Engineer: The target is a helix-turn-helix protein from Luteimonas, possibly a single domain of it: MSIWATIVCDLEGQGWSLTELGKAIGLSPQAVSDIKQGRTKAPSGMAAVRLHEIHQRIVQPAANDDTAPTEGEGTGNG

The starting binder is a nanobody, numbered sequentially along its chain: QVQLVESGGGSVQAGGSLRLSCAASGKTDSIGTMGWFRQAPGKEREGVAALNTDDGETYYADSVKGRFTVSLDNAKNTVYLQMNSLKPEDTALYYCAASKFFLTLRQWPRLADYWGQGTQVTVSA

Predicted starting complex, target first:
Amino acid sequence: MSIWATIVCDLEGQGWSLTELGKAIGLSPQAVSDIKQGRTKAPSGMAAVRLHEIHQRIVQPAANDDTAPTEGEGTGNG
Amino acid sequence: QVQLVESGGGSVQAGGSLRLSCAASGKTDSIGTMGWFRQAPGKEREGVAALNTDDGETYYADSVKGRFTVSLDNAKNTVYLQMNSLKPEDTALYYCAASKFFLTLRQWPRLADYWGQGTQVTVSA
């Protein structure tokens, strides 16, 4: 199972549907299913970045460590 | 960077209406979803309404469905929350939020990139 298929499965375990995940990363539900099933090894550039970031925030949060690097993006939790 | 500035909060009697505005400035092209959260004293922050900027699809909490409407003015990069038939339980600090992702309400809190300062809505019995 590819790392990307594992990421999709992890997010499904957190309650995401393939449709919701596709919408969030800019792919069709079929494209997400292809990644899950191993027919596609990796998503395209921006979709891969988004998928990885969602996984970090959702599956691997630490209460104090889940904030993305915010200083370079202008993101704030205030 | 994106900055969000809320306005339109205030006090109103039950049954009344308010319209909140959230103006986005900065690199707004990166925004995929804009929406509203609220937090009442002693409660957890909850999603109220969201709007996806690519297709205009909207999402609402069950508690506000049919009473609140979210809309977007693309020319002004401003999202609105029209709140009708207000109830005392709608009293809360209302926050505008934005995410780079295209989300529904249930993914929001952990994926919001930008938050406003909040605007108070108080509904008297």

How does it sit?

Analyst: Every structure and binding effect here is a model's prediction, with no assay behind it. The binder's CDR2 loop gathers N52, D55 and E57 around target K23. In CDR3, F101 and L111 rest against the target helix carrying I54, with L111 also reaching target W16. Binder R106 and Q107 engage target E20.

Engineer: Does T104→S + A112→I favour or disfavour binding?

Analyst: It strongly favours predicted binding, and becomes the current lead. In CDR3, S104 gives up a faint contact with target E20, while I112 gains a backbone hydrogen bond to target R57. The pose shifts, bringing binder L103 against target W16 and letting Q107 bond to target G15. That resettling may matter more than either side chain.

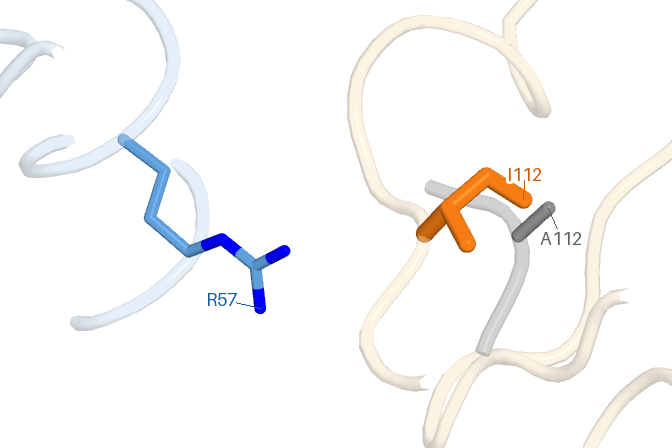
A112→I beside target R57, with the old side chain gray, the new one orange and target residues blue. These views use one predicted model apiece and draw its polar contacts as dashes; the text goes by what most predictions agree on, which may be fewer bonds.

Engineer: Is N52→A + F102→S a gain or a loss?

Analyst: A predicted gain, and both changes carry forward. Position 52 only grazes target K23 either way. Serine at 102 keeps phenylalanine's contact with K23 and its backbone bond to target A24, and adds a hydrogen bond to K23. A small hydroxyl plausibly suits that lysine.

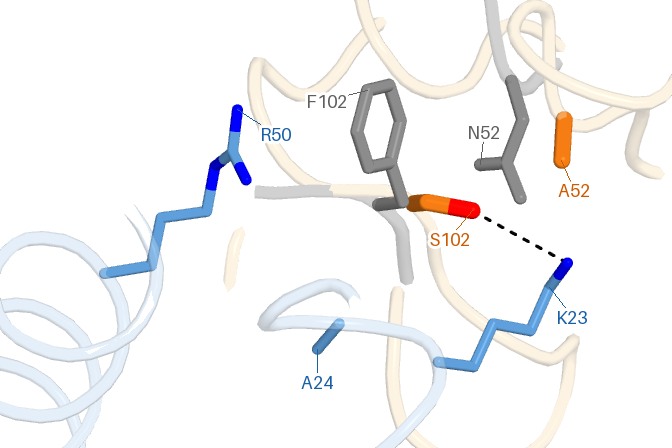
N52→A + F102→S near target K23, A24 and R50.

Engineer: Your verdict on S102→F + Q107→I?

Analyst: A large hindrance in the model. Phenylalanine loses the bonds to target K23 and A24. Glutamine 107 hydrogen-bonds to target G15, W16 and E20; isoleucine's side chain cannot, and finds no lasting contact as the pose moves.

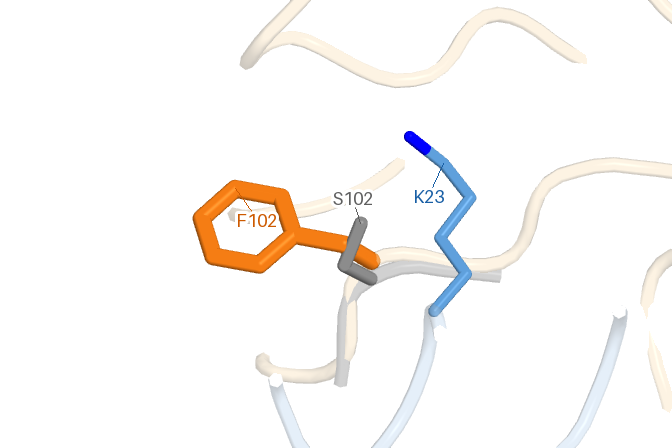
S102→F beside target K23.

Engineer: Does L103→R + L111→S do anything to binding?

Analyst: Yes, it is predicted to weaken it greatly, leaving no reliable pose. In the current lead both CDR3 leucines touch target W16, and L111 also meets I54, R57 and I58. Polar replacements probably suit this largely greasy patch poorly.

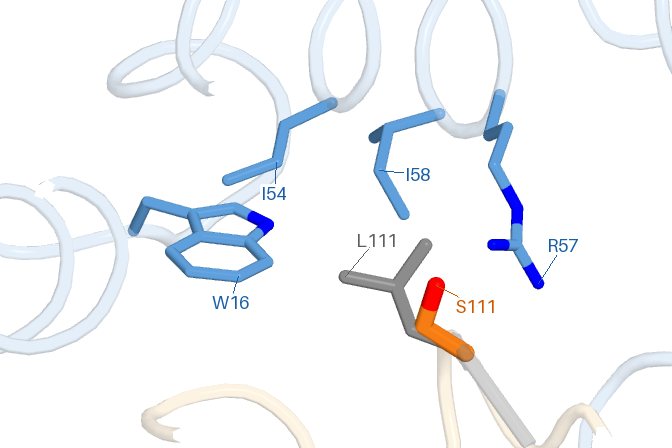
L111→S laid onto the earlier pose, with target W16, I54, R57 and I58.

Engineer: Should Y59→I + L111→I keep, gain or lose binding?

Analyst: It is expected to lose a great deal. In CDR2, isoleucine drops tyrosine's contact with target K23. I111 touches the same residues as leucine, yet binder R106 loses its links to target G15 and E20. Branching nearer the backbone may disturb the loop, though the tyrosine's loss could equally be responsible.

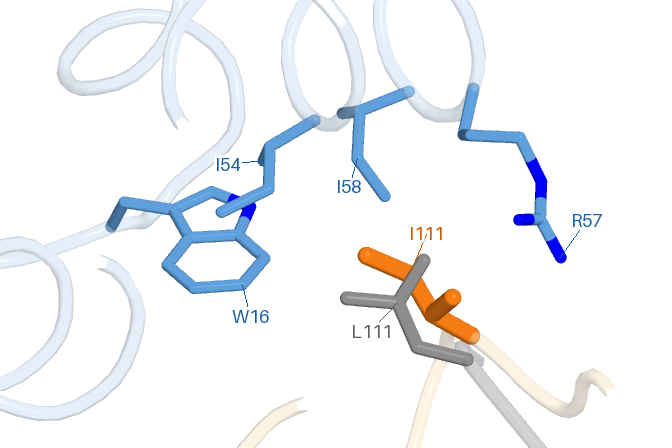
L111→I against target W16, I54, R57 and I58.

Engineer: Does L111→V + I112→V lose affinity?

Analyst: Yes, predicted affinity falls sharply, and the binder has no trustworthy placement. Both side chains stay hydrophobic but shorten. Position 112 only skims target R57 in the current lead, so I suspect valine's reduced reach at 111.

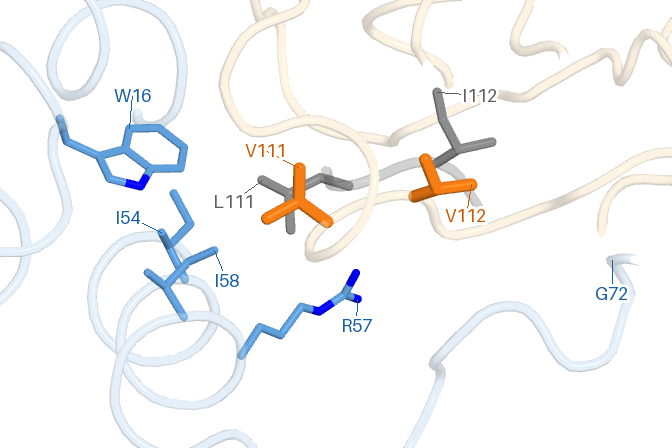
L111→V + I112→V near target W16, I54, R57 and I58.

Engineer: Does Y59→V + L111→R favour or disfavour binding?

Analyst: It heavily disfavours modelled binding, with no dependable pose. Valine removes the ring lying against target K23, and arginine would bring positive charge to a hydrophobic patch beside target R57. Either could be costly.

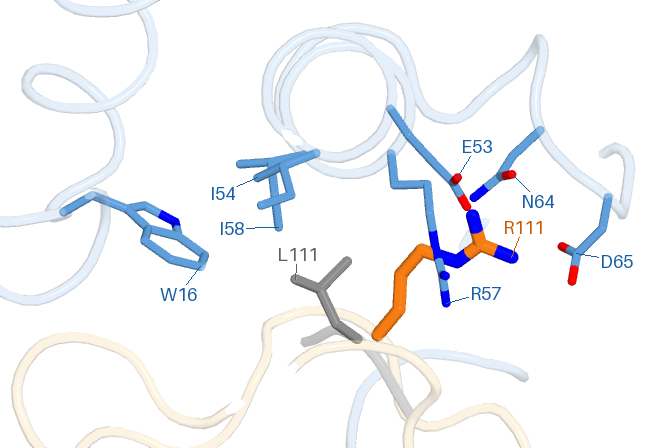
L111→R laid onto the earlier pose, near target W16, I54, R57 and I58.

Engineer: Is S102→P + Q107→K a gain or a loss?

Analyst: A large predicted loss. Proline touches target K23 and A24 but has neither serine's hydroxyl nor a backbone NH, and both hydrogen bonds go. Lysine keeps the bond to target G15 but loses those to W16 and E20, forming no salt bridge in the shifted pose.

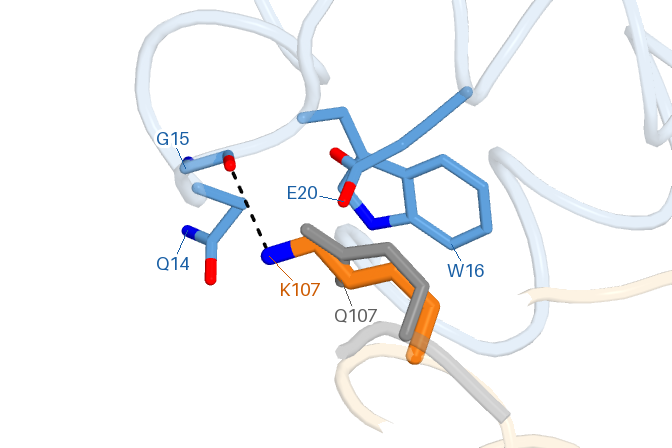
Q107→K among target Q14, G15, W16 and E20.

Engineer: D55→Y + L103→D: help, hindrance or neither?

Analyst: A major hindrance, as computed. Tyrosine reduces CDR2's salt bridge with target K23 to simple contact. D103 forms its own bridge to K23 but leaves target W16, and the pose shifts. The relocated charge and fresh contacts around target I58 apparently fail to compensate.

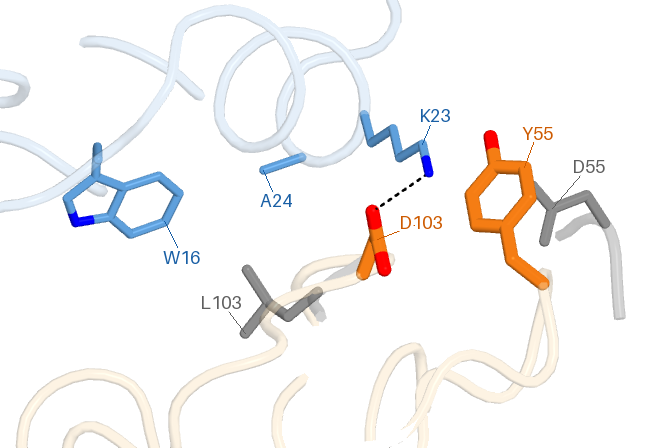
D55→Y + L103→D near target W16, K23 and A24.

Engineer: Does R110→W + L111→Y affect binding at all?

Analyst: Yes, the model has it far weaker and cannot place it reliably. In the current lead, R110 hydrogen-bonds to target Q14 and rests on I58. Adjacent bulky rings may forfeit those bonds and crowd the leucine's site.

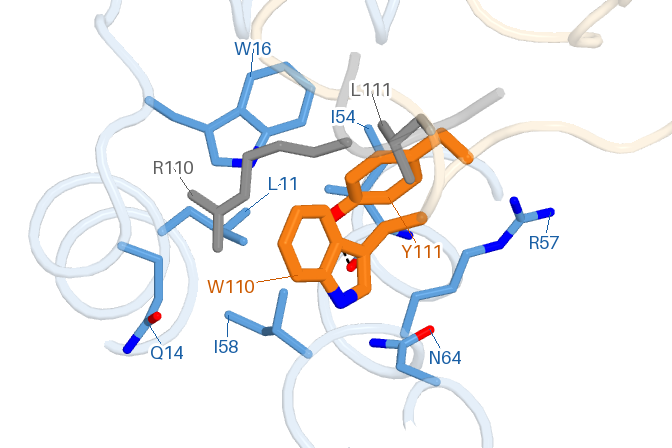
R110→W + L111→Y near target Q14, W16, I54 and I58.

Engineer: Is E57→A + W108→L likely to keep, gain or lose binding?

Analyst: It is predicted to gain substantially, and becomes the current lead. Alanine gives up CDR2 glutamate's salt bridge to target K23, and neither residue at 108 in CDR3 holds a lasting target contact. The contacts don't explain the gain, and neither change can be credited alone.

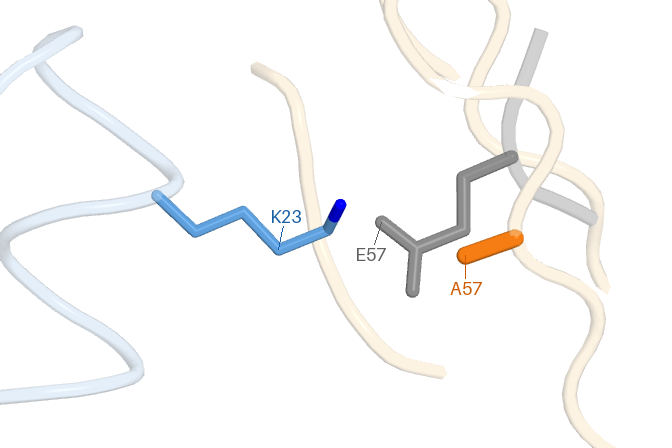
E57→A beside target K23.

Engineer: Does S102→P + Q107→F lose affinity?

Analyst: Yes, much predicted affinity goes. Proline again forfeits the bonds to target K23 and A24, and phenylalanine keeps none of glutamine's contacts. The binder shifts, and L103 leaves target W16. Hydrophobic bulk seems a poor substitute for these hydrogen bonds.

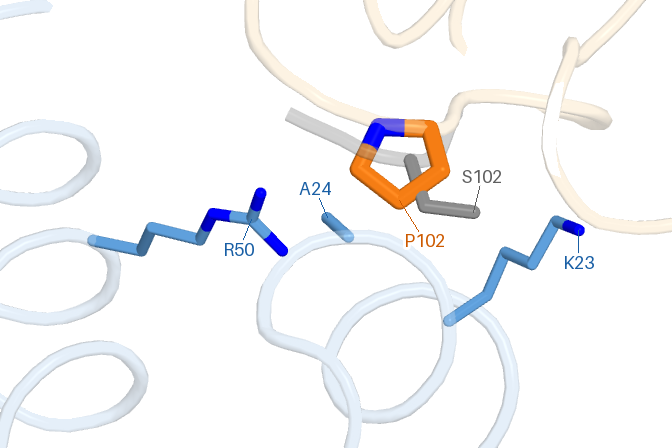
S102→P near target K23, A24 and R50.

Engineer: Does F101→H + S102→D favour or disfavour binding?

Analyst: It strongly disfavours it in the prediction. Phenylalanine spans target R50, E53 and I54; the smaller, more polar histidine keeps only I54. Aspartate bridges to target K23 but loses the A24 backbone bond, while binder D54 and Y59 let go of K23. The new bridge may merely displace an existing one.

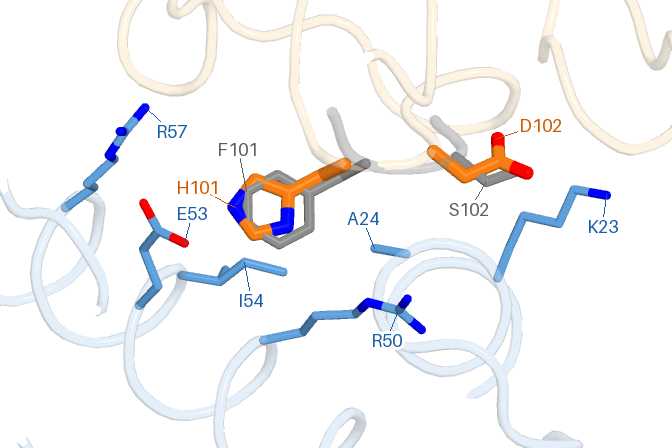
F101→H + S102→D near target K23, A24, R50, E53 and I54.

Engineer: Is R106→S + Q107→S a gain or a loss?

Analyst: A heavy loss, by the model. S106 trades the salt bridge with target E20 for a hydrogen bond, S107 only touches target W16, and both lose the G15 backbone as the pose moves. Serine is polar but probably too short to span these partners.

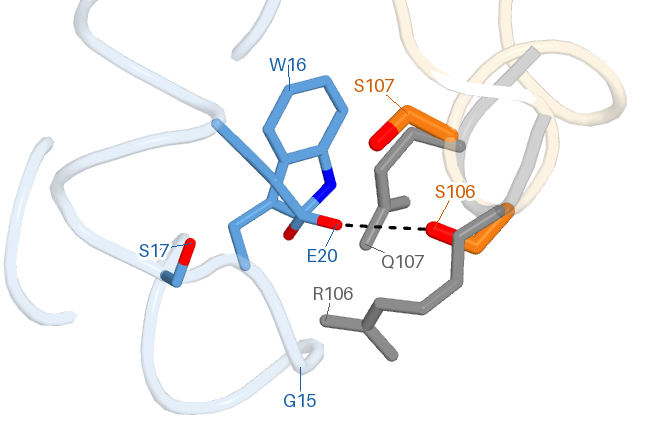
R106→S + Q107→S near target G15, W16, S17 and E20.

Engineer: Your verdict on A52→F + D113→R?

Analyst: A severe predicted hindrance, with no credible pose. D113 in CDR3 pairs with target R57, so arginine would turn attraction into repulsion. Phenylalanine may also crowd CDR2, where alanine just brushes target K23.

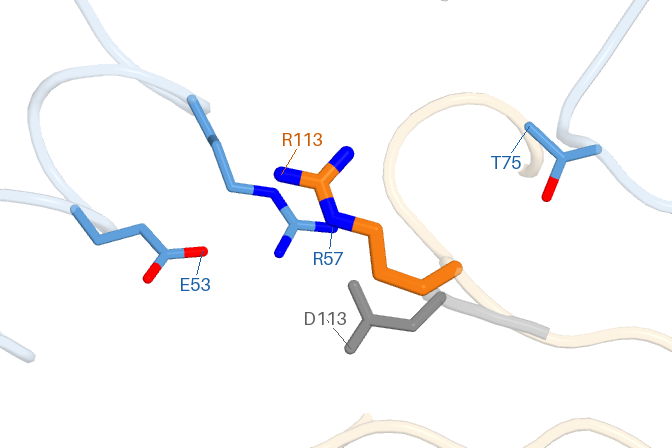
D113→R laid onto the earlier pose, near target E53 and R57.

Engineer: Does L103→Q + Q107→V do anything to binding?

Analyst: Yes, computed binding is much weaker, and the placement is uncertain. Leucine's hydrophobic contact with target W16 gets a polar substitute, while valine cannot make glutamine's side-chain bonds. Each position probably receives the chemistry that suits the other.

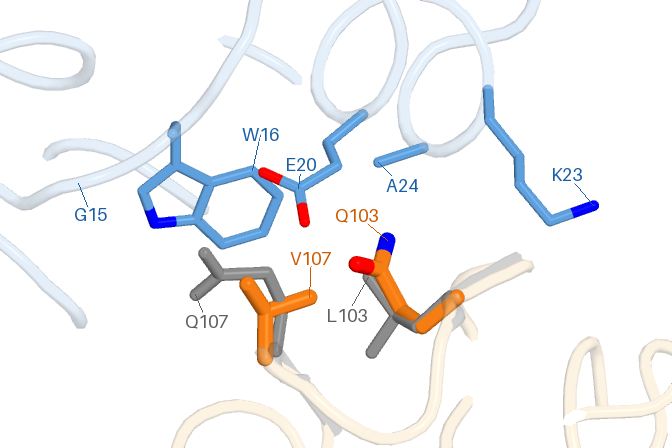
L103→Q + Q107→V laid onto the earlier pose, near target G15, W16 and E20.

Engineer: Should D55→L + A57→G keep, gain or lose binding?

Analyst: It is expected to lose binding, though less steeply than the other losing candidates. Leucine cannot keep the salt bridge to target K23, and glycine drops alanine's faint touch. As the pose shifts, binder D54 and S102 also lose their bonds to K23, suggesting its partners support one another.

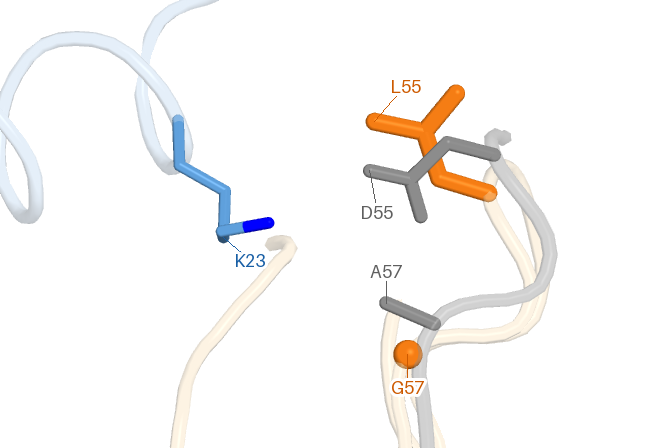
D55→L + A57→G beside target K23.

Engineer: Does S102→P + L111→F lose affinity?

Analyst: Yes, the predicted loss is large. Phenylalanine keeps leucine's partners and adds a backbone bond to target R57. But proline sheds serine's bonds, the pose moves, and binder Q107 and R110 lose their holds on the target G15 and Q14 backbones. Proline appears in other losing candidates, so the ring may not be to blame.

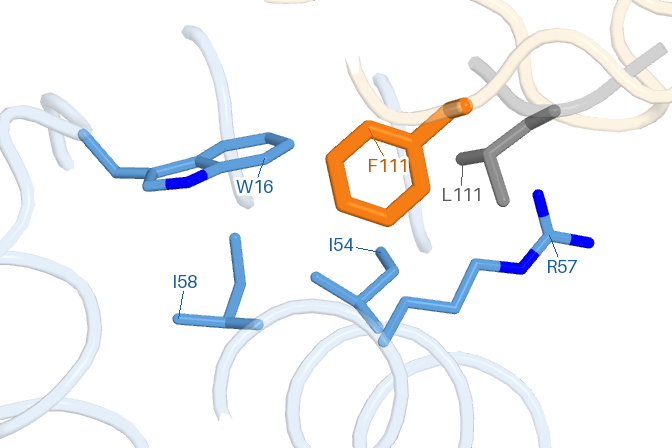
L111→F against target W16, I54, R57 and I58.

Engineer: Which design comes out best overall?

Analyst: The one carrying N52→A + E57→A + F102→S + T104→S + W108→L + A112→I, predicted to bind far better than the start, with a confidently modelled interface: QVQLVESGGGSVQAGGSLRLSCAASGKTDSIGTMGWFRQAPGKEREGVAALATDDGATYYADSVKGRFTVSLDNAKNTVYLQMNSLKPEDTALYYCAASKFSLSLRQLPRLIDYWGQGTQVTVSA

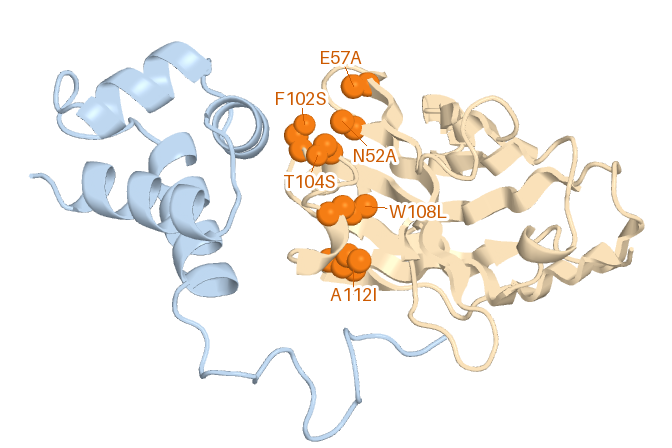
The whole final complex, with the target pale blue, the binder pale orange and side chains that differ from the start as orange spheres.

Engineer: What does this target want from a binder?

Analyst: Changes came in pairs, so single-position preferences are inferences. The predictions favour hydrophobic side chains over target W16, I54 and I58: leucines at binder 103 and 111, and phenylalanine at 101. They favour long polar side chains, binder R106, Q107 and R110, along target Q14, G15, W16 and E20. Target K23 suits binder D54, D55, Y59 and a small hydroxyl at 102, while binder K100 and D113 complement target E53 and R57.

They disfavour proline at 102, shortening 106 or 107, greasy residues at 107, polar ones at 103 and reversed charge at 113. Every candidate replacing L111 or Q107 fares much worse, even with similar side chains. Nor is a salt bridge automatically a predicted gain: candidates with new bridges to target K23 lose ground, while the one giving up binder E57 improves.